The bacterial protein RuvA poses a mixed chemical problem: at this site, hydrophobic side chains lie among acidic and basic ones. A binder has to cover nonpolar surface without stranding charges away from water. All structures and binding outcomes here come from computer prediction, not from experiment.

Target sequence: MYSYISGEVTQTSENTVVLDVGGIGYELCVSSFTQEKCQVGQRCRLYAYLQVKEDGLSLFGFATEEEKNMFLRLISISGIGCKVAQAILSGMDCNALAVAIFNGDTKQLTKIKGLGKKTAERIVLELKEKVVVDASAMDLPIARHADVALTKDMQDAMAILCSLGKSRADAQQLVEAASKLGATTAEQLVNMAFRIN

Starting design, an 88-residue minibinder with three helices: SMIARLLRILERLYKYAEEQQDEDFYAFIAMVAIRIIQYIERRLKRAGYKSKELKKYLKRYEKLFKKIYKSYIEVKERRRRENASSSQ

The two are predicted to dock like this:
Amino acid sequence: MYSYISGEVTQTSENTVVLDVGGIGYELCVSSFTQEKCQVGQRCRLYAYLQVKEDGLSLFGFATEEEKNMFLRLISISGIGCKVAQAILSGMDCNALAVAIFNGDTKQLTKIKGLGKKTAERIVLELKEKVVVDASAMDLPIARHADVALTKDMQDAMAILCSLGKSRADAQQLVEAASKLGATTAEQLVNMAFRIN
Amino acid sequence: SMIARLLRILERLYKYAEEQQDEDFYAFIAMVAIRIIQYIERRLKRAGYKSKELKKYLKRYEKLFKKIYKSYIEVKERRRRENASSSQ
């Protein structure tokens, strides 16, 4: 129903953020990582999931589409509801969770408070082939029109960003921004670029 | 080929990550490795698993991913211990 909600952050707590949209305060349950990105007084966009139950409605919010997608995958597993899925995403960020699932590392998953061995094994079993596969670009980038203004290092950095699904235009913008901040080698450009998002 | 080029770049990123000891950067390059592994697997499936070149690169990327993941976990566990000590 709601894809995202954009508004001014008016209140935060440990696991909630309130967005004001035209005088309506939408309360969203968020992971701790998403909450940290929401500052009172700032304008924010959160991707949303509406949970509908007999006794009420609950909104869940996410900083990125990737975080929402992981949440949806988690709640598709029997025994994992929305509150548990958000707790998992508070105990381990989305990238870390995906990497652990892909590698089958149930020990890392059981370090999340309240997540038992049986549930961790089910997460790996059901999600191992689905992590990082979603709506991302399926083809590796081809450097057809090398921009003569781009260095070899900048081109290499762009290839890495595009492998994760960034468009060529978005990757170029990020790499150019990283270069303006002083990065020169491909390694430095990638390290700075992925943090800019 | 692009697969070969990306492997060289990813190897350089891993060496850089070892110098930085940055948990978030390790996780990022692990995600890159995963995407390329999944891409190669899809190409192998379309080729009826007949490409020796793709199979060779798949093994190399999987080996690199395991190295990245091991280093990532070592940094992650060290950071967790340091945070627990600060809390006490």
């Amino acid at each position: 129903m709601y894809s995202y909600i954009s508004g001014e952050v008016t209140q935060t707590s440990e696991n909630t953020v309130v967005l004001d949209v035209g005088g309506i305060g939408y309360e969203l349950c968020v992971s701790s990582f998403t909450q940290e990105k929401c500052q009172v007084g700032q304008r924010c966009r959160l991707y949303a999931y509406l949970q509908v139950k007999e006794d009420g409605l609950s909104l869940f919010g996410f900083a990125t589409e990737e975080e929402k997608n992981m949440f949806l995958r988690l709640i598709s597993i029997s025994g994992i509801g929305c509150k548990v899925a958000q707790a998992i995403l508070s105990g381990m960020d989305c990238n870390a969770l995906a990497v652990a699932i892909f590698n089958g590392d149930t020990k890392q998953l059981t370090k999340i408070k309240g997540l038992g061995k049986k549930t961790a094994e089910r997460i790996v079993l059901e999600l191992k082939e689905k992590v990082v596969v979603d709506a991302s670009a399926m083809d590796l980038p081809i450097a057809r029109h090398a921009d003569v203004a781009l260095t070899k290092d900048m081109q290499d950095a762009m290839a890495i960003l595009c492998s994760l699904g960034k468009s060529r235009a978005d990757a170029q913008q990020l790499v150019e921004a990283a270069s303006k901040l002083g990065a020169t080698t491909a390694e430095q450009l990638v390290n700075m670029a992925f943090r800019i998002n | 080929s692009m697969i070969a080029r990306l492997l060289r770049i990813l190897e350089r990123l891993y060496k850089y990550a070892e110098e930085q000891q940055d948990e978030d950067f390790y996780a990022f390059i692990a995600m890159v490795a995963i995407r390329i592994i999944q891409y190669i697997e899809r190409r192998l499936k379309r080729a009826g698993y007949k490409s020796k070149e793709l199979k060779k690169y798949l093994k190399r990327y999987e080996k690199l991913f395991k190295k990245i993941y091991k280093s990532y976990i070592e940094v992650k566990e060290r950071r967790r211990r340091e945070n627990a000590s600060s809390s006490q």

Each variant is compared with the parent, the best design so far. Replacements are always in the binder.

## Positions 5 and 69

Binder R5 forms a salt bridge with target D156, near K152; binder Y69 touches target V99, A100 and N103 and hydrogen-bonds to D105. What do R5H and Y69F do?

Prediction: The modelled interaction gets much weaker, and no reliable pose emerges. Losing arginine's charge, tyrosine's hydroxyl or both may deprive the target's aspartates of partners.

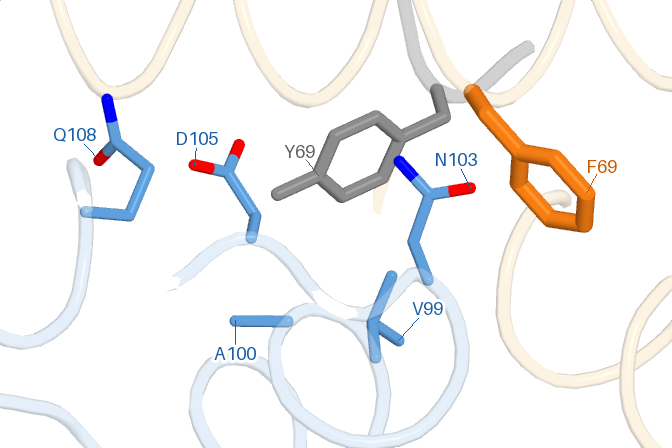
Y69F overlaid on the parent's pose near target V99, N103 and D105, with the old side chain gray, the new one orange and target residues blue. Only one of the repeated predictions is pictured each time, with dashes for its possible hydrogen bonds; the text goes by what most predictions agree on, which may be fewer bonds.

## Positions 6, 13 and 22

Binder L6 meets target A159, binder L13 meets target I160, E187 and V190, and binder D22 pairs with target R195. How do L6A, L13N and D22N fare?

Prediction: Predicted affinity is far lower, with placement uncertain. Hydrophobic bulk and a salt bridge disappear together, and either could matter.

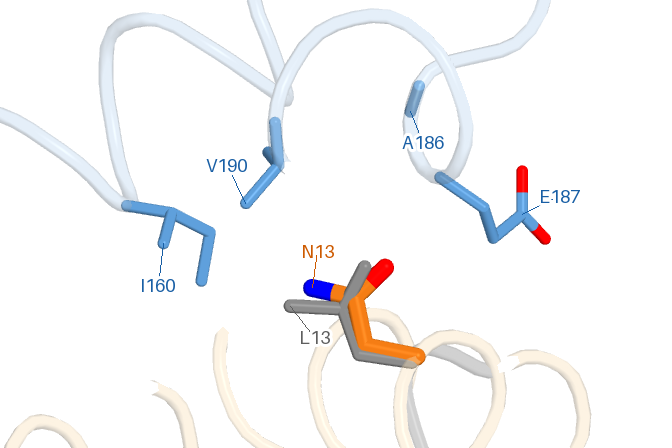
L13N on the parent's pose, beside target I160, E187 and V190.

## Positions 13 and 16

Beside binder L13, Y16 lies against target E187, Q188 and N191. What follows from L13I and Y16W?

Prediction: This is a much poorer predicted binder, lacking a dependable pose. Both replacements look conservative, but isoleucine branches nearer the backbone and tryptophan is bulkier, so shape may be responsible.

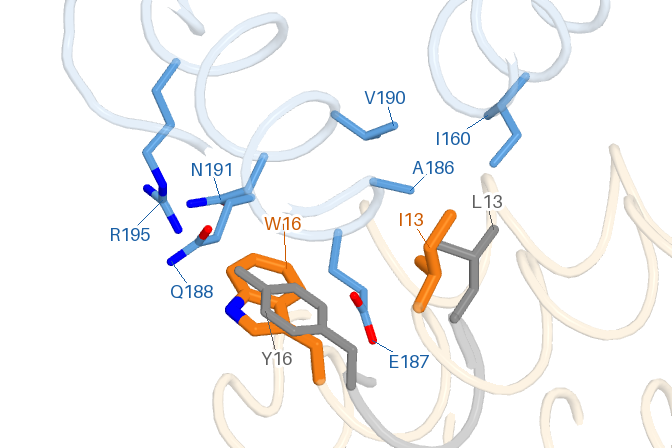
L13I and Y16W with target I160, E187, V190 and N191.

## Positions 30 and 65

Binder A30 and F65 both touch target V99, and F65 also reaches F102 and N103. What about A30P with F65A?

Prediction: Predicted affinity is much lower, and the binder finds no settled position. Proline probably disturbs helix 2, while alanine leaves hydrophobic surface uncovered.

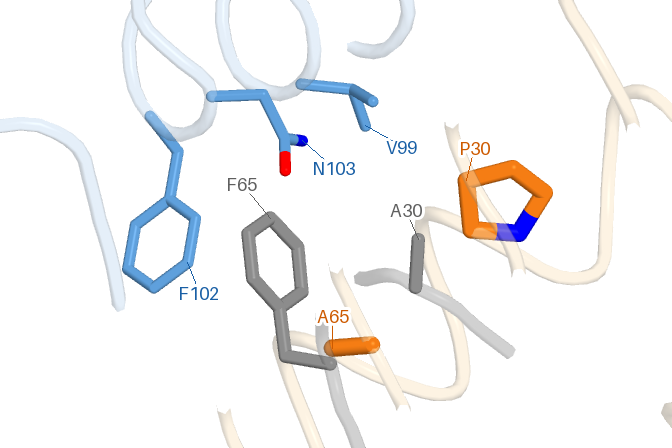
F65A and A30P near target V99, F102 and N103.

## Positions 24 and 37

Binder D24 sits near the like-charged target D93, and binder I37 grazes target F102. What do D24Y and I37T change?

Prediction: The modelled interaction is about as strong, so the parent stays. Y24 meets target F33, D93 and F194, but T37 has no lasting contact and binder F65 leaves target F102. Gains and losses may cancel.

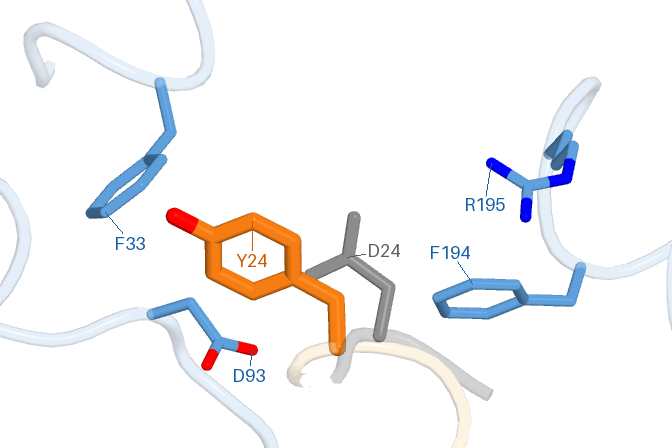
D24Y among target F33, D93 and F194.

## Positions 12, 13 and 16

Binder R12 forms salt bridges with target D153, D156 and E187, next to the surface that binder L13 and Y16 cover. How do R12Q, L13Y and Y16T fare?

Prediction: The variant is a far poorer predicted binder. Its pose moves, and none of the new residues holds a contact. This face of helix 1 probably anchors the binder through both charge and fit.

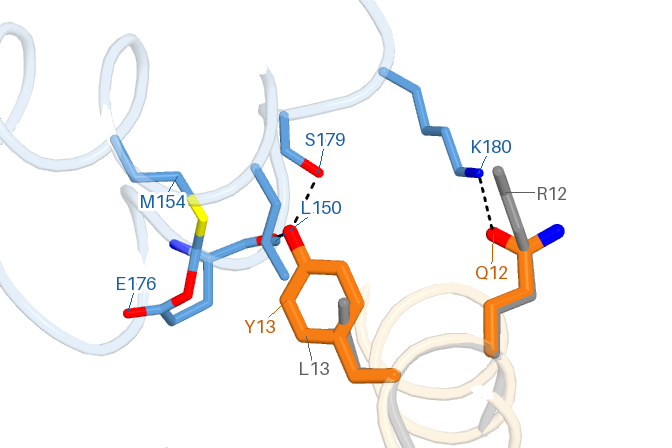
L13Y and R12Q, with the parent overlaid on the new pose, near target L150, M154 and E176.

## Positions 3, 6 and 39

Binder I3 has no stable contact, L6 touches target A159, and binder Y39 lies along target M138, D139 and L140. What comes of I3W, L6W and Y39H?

Prediction: The modelled interaction is much weaker. All the new residues touch target L140, and W6 also meets A159 and I160, yet binder L13 loses target V190 and binder V32 loses target I160. The large rings may wedge neighbouring surfaces apart.

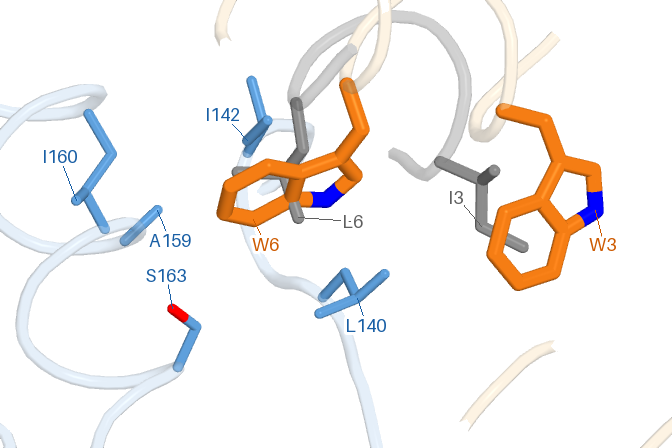
L6W and I3W near target L140, A159 and I160.

## Positions 25, 34 and 35

Binder F25 covers target V190, N191 and F194; binder I34 meets target V99 and F102; binder R35 hydrogen-bonds to the backbone of target L164. What do F25D, I34V and R35A do?

Prediction: Predicted affinity is lower. D25 makes no lasting contact, V34 retains only target F102, and A35 touches target V133 instead. Aspartate probably suits the hydrophobic patch poorly, though the shortened side chains may contribute too.

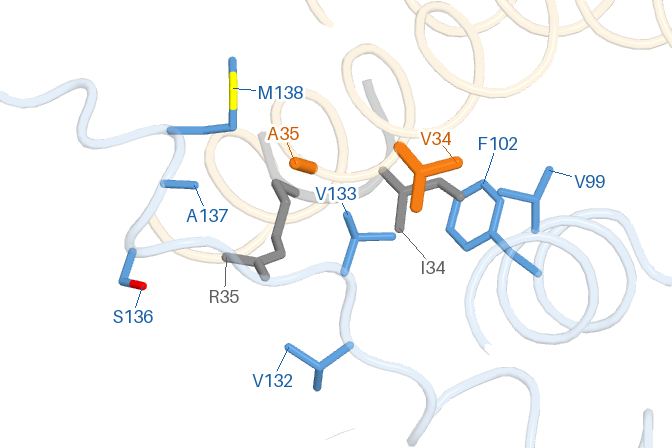
R35A and I34V near target V99, F102 and V133.

## Positions 31, 65 and 77

Binder M31 touches target N95, A98 and V99, a valine that binder F65 also covers. Binder E77 bonds with target Q108 and K111. What follows from M31W, F65T and E77W?

Prediction: The modelled interaction gets far weaker. W31 gains a hydrogen bond to target N95 but leaves V99, while T65 and W77 only skim the surface. Uncovering target V99 and F102 is a plausible cost.

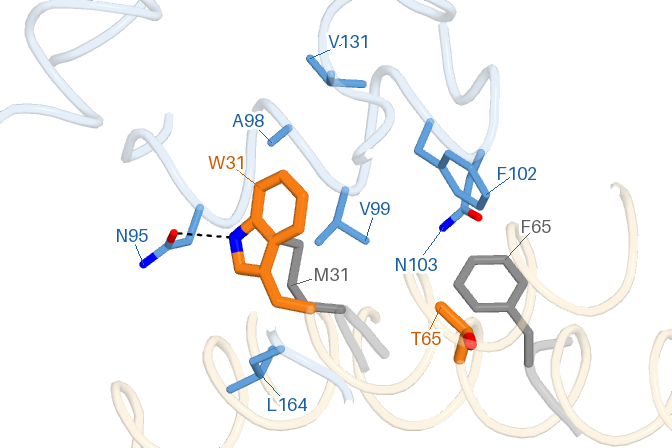
M31W and F65T near target N95, V99 and F102.

## Positions 38 and 72

Binder Q38 rests on target F102, and binder Y72 brushes target A96. How do Q38R and Y72R fare?

Prediction: The result is a much poorer predicted binder with no trustworthy pose. Charges beside nonpolar surface may be costly, but these sparse contacts do not explain so large a change.

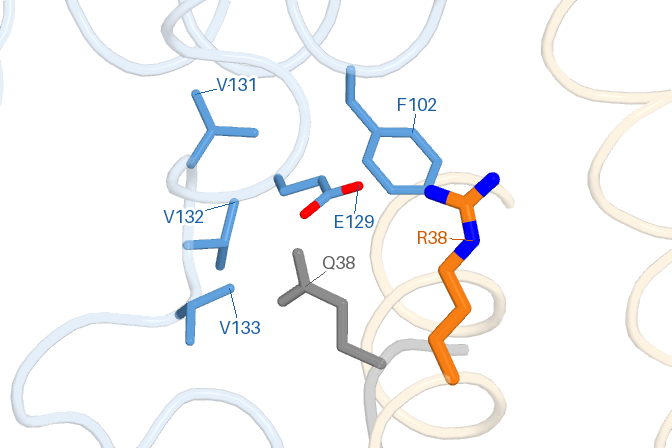
Q38R on the parent's pose, near target F102, E129 and V132.

## Positions 35, 73 and 80

Binder R35 bonds to target L164, binder I73 touches target Q108, and binder R80 faces the like-charged target K111. What about R35P, I73L and R80E?

Prediction: Predicted affinity is far lower, and the pose is unresolved. Proline removes the hydrogen-bonding side chain and probably kinks helix 2, which could mask any benefit from the charge reversal.

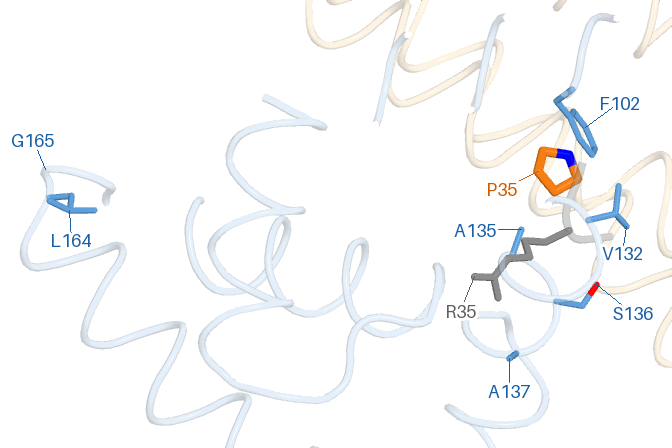
R35P near target V132, L164 and G165.

## Positions 6 and 32

Binder L6 touches target A159, and binder V32 meets target I160 and L164. What do L6V and V32A do?

Prediction: The modelled interaction becomes much weaker. V6 scarcely reaches the target, A32 keeps only target L164, and binder R35 loses its hydrogen bond. Since a variant with W6 also fares badly, fit probably counts for more than bulk.

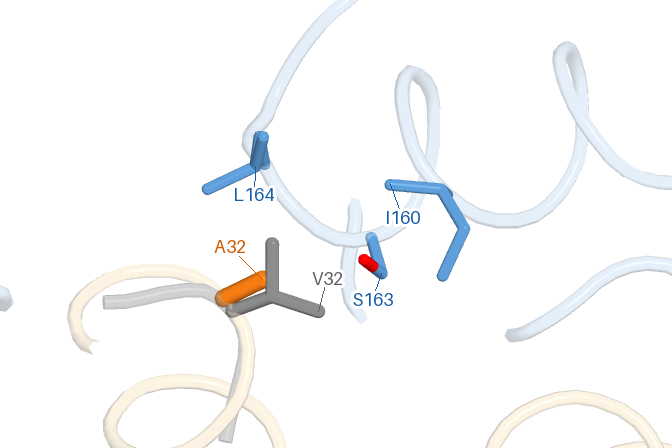
V32A beside target I160, S163 and L164.

## Positions 27 and 73

Binder A27 only grazes target V99, while binder I73 touches target Q108. What comes of A27L and I73M?

Prediction: This variant is a better predicted binder and becomes the parent. L27 spreads over target N95, A96 and V99, and M73 keeps Q108, although binder E77 loses its polar contacts. Leucine plausibly fills space that alanine leaves empty, but methionine may share the credit.

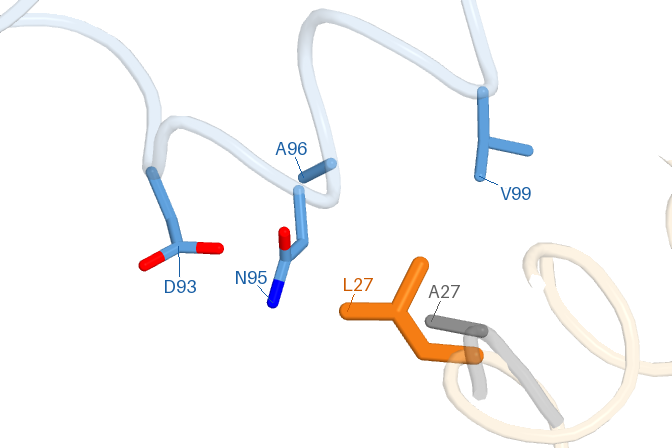
A27L with target N95, A96 and V99.

## Positions 28 and 39

Binder F28 nestles among target I160, L164, V190 and F194, and binder Y39 meets target M138 and L140. How do F28W and Y39V fare?

Prediction: Predicted affinity is lower. Neither new residue holds a steady contact. Tryptophan may be too large for its hydrophobic recess, and valine too short to reach the target's loop.

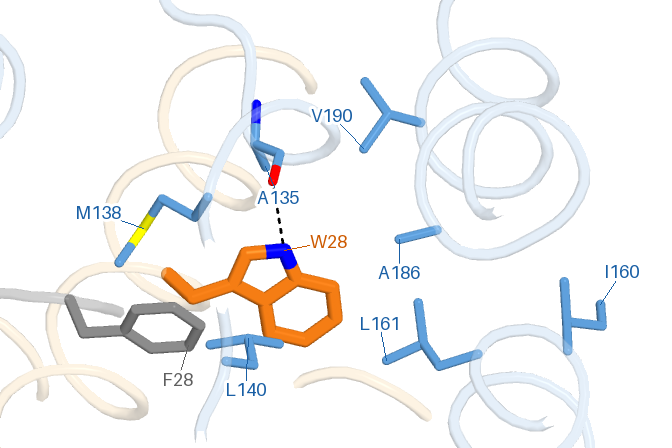
F28W near target I160, L161 and V190.

## Positions 2, 12 and 27

Binder M2 touches target L140, binder R12 pairs with the acidic cluster, and binder L27 covers target N95, A96 and V99. What follows from M2L, R12L and L27K?

Prediction: The modelled interaction gets weaker. In a shifted pose, L2 meets target D156, L12 has no stable partner, and K27 gains a salt bridge to target D93 but leaves V99. That bridge apparently cannot offset the lost charge pairing and packing.

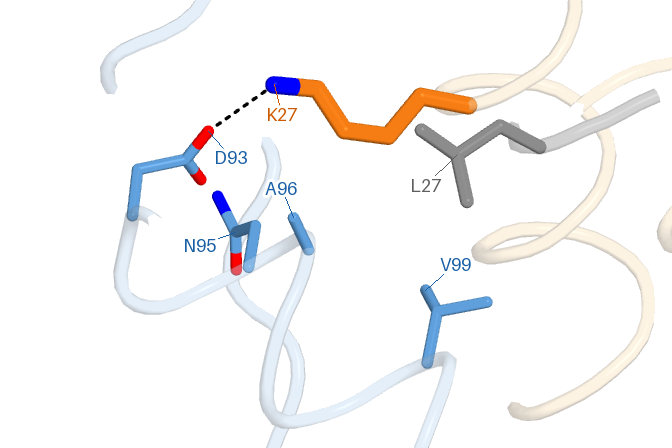
L27K near target D93, N95 and A96.

## Positions 3, 22 and 32

Binder I3 brushes target L140, binder D22 pairs with target R195, and binder V32 meets target I160 and L164. What do I3T, D22G and V32I do?

Prediction: This is a far poorer predicted binder. The pose changes, T3 merely grazes target I196, and G22 and I32 hold no contacts. The missing salt bridge, a looser loop or crowding at position 32 could each contribute.

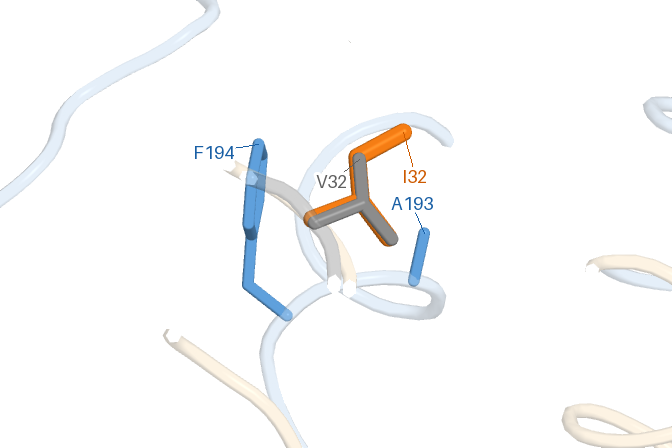
V32I, with the parent overlaid on the new pose, near target A193 and F194.

## Positions 5, 9 and 42

Binder R5 pairs with target D156, binder I9 touches target D156 and I160, and binder R42 skims target M138. How do R5Y, I9L and R42M fare?

Prediction: Predicted affinity is higher, and this variant becomes the parent. Y5 hydrogen-bonds to target D156 and lies against D156 and A159. L9 keeps isoleucine's partners, and M42 only brushes target A135 and S136. Tyrosine may help by combining polar bonding with packing, though its effect is not isolated.

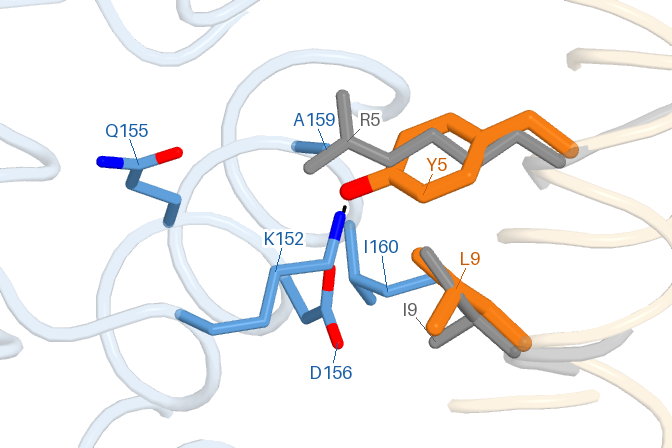
R5Y and I9L near target D156, A159 and I160.

## Positions 5, 25 and 46

Binder Y5 bonds to target D156, binder F25 covers target V190, N191 and F194, and binder R46 grazes target S136. What about Y5R, F25L and R46L?

Prediction: The modelled interaction is weaker, so the parent stays. R5 regains its salt bridge but sits near the positive target K152, L25 retains only target F194, and L46 has no lasting contact. Losing either aromatic ring could explain the decline.

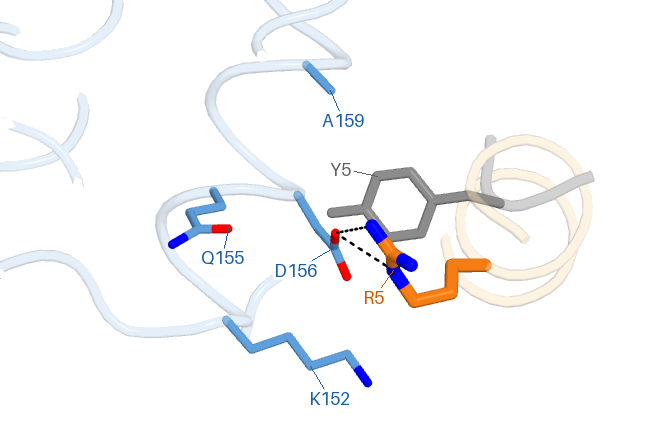
Y5R near target K152, D156 and A159.

## What this target wants

The best design carries R5Y, I9L, A27L, R42M and I73M. It has a confidently modelled interface and is a far better predicted binder than the starting design.

Final sequence: SMIAYLLRLLERLYKYAEEQQDEDFYLFIAMVAIRIIQYIEMRLKRAGYKSKELKKYLKRYEKLFKKIYKSYMEVKERRRRENASSSQ

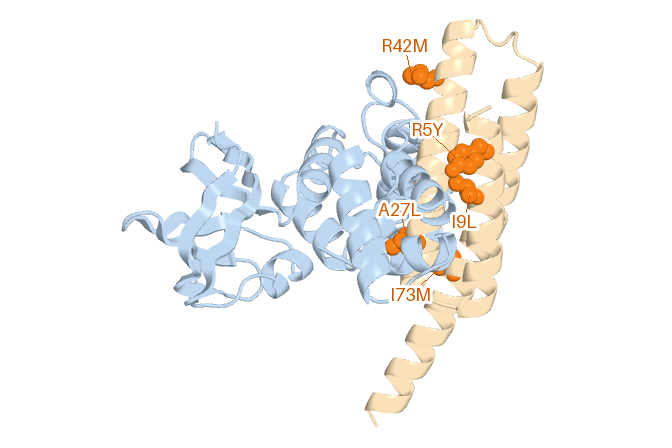
The final complex, with the target pale blue, the binder pale orange and side chains that differ from the start as orange spheres.

The predictions favor closely fitted hydrophobic side chains on two target patches. Binder L6, L9, L13, F25, F28 and V32 cover the patch formed by target A159, I160, L164, V190 and F194. Binder L27, A30, M31, I34 and F65 cover the patch around target V99 and F102. Binder M2 and Y39 add contact with the target's L140 loop.

Around these patches, the predictions favor matched polar partners: binder R12 for target D153, D156 and E187, and binder D22 for target R195. Tyrosines at binder positions 5, 16 and 69 supply both packing and hydrogen bonds, to target D156, N191 and D105 respectively.

They disfavor proline in helix 2, smaller or polar residues on the hydrophobic patches, and resizing binder positions 6, 13, 28 and 32, whereas the lightly touching position 27 appears to have room for leucine. Because every variant combines replacements, these preferences for individual positions remain inferences.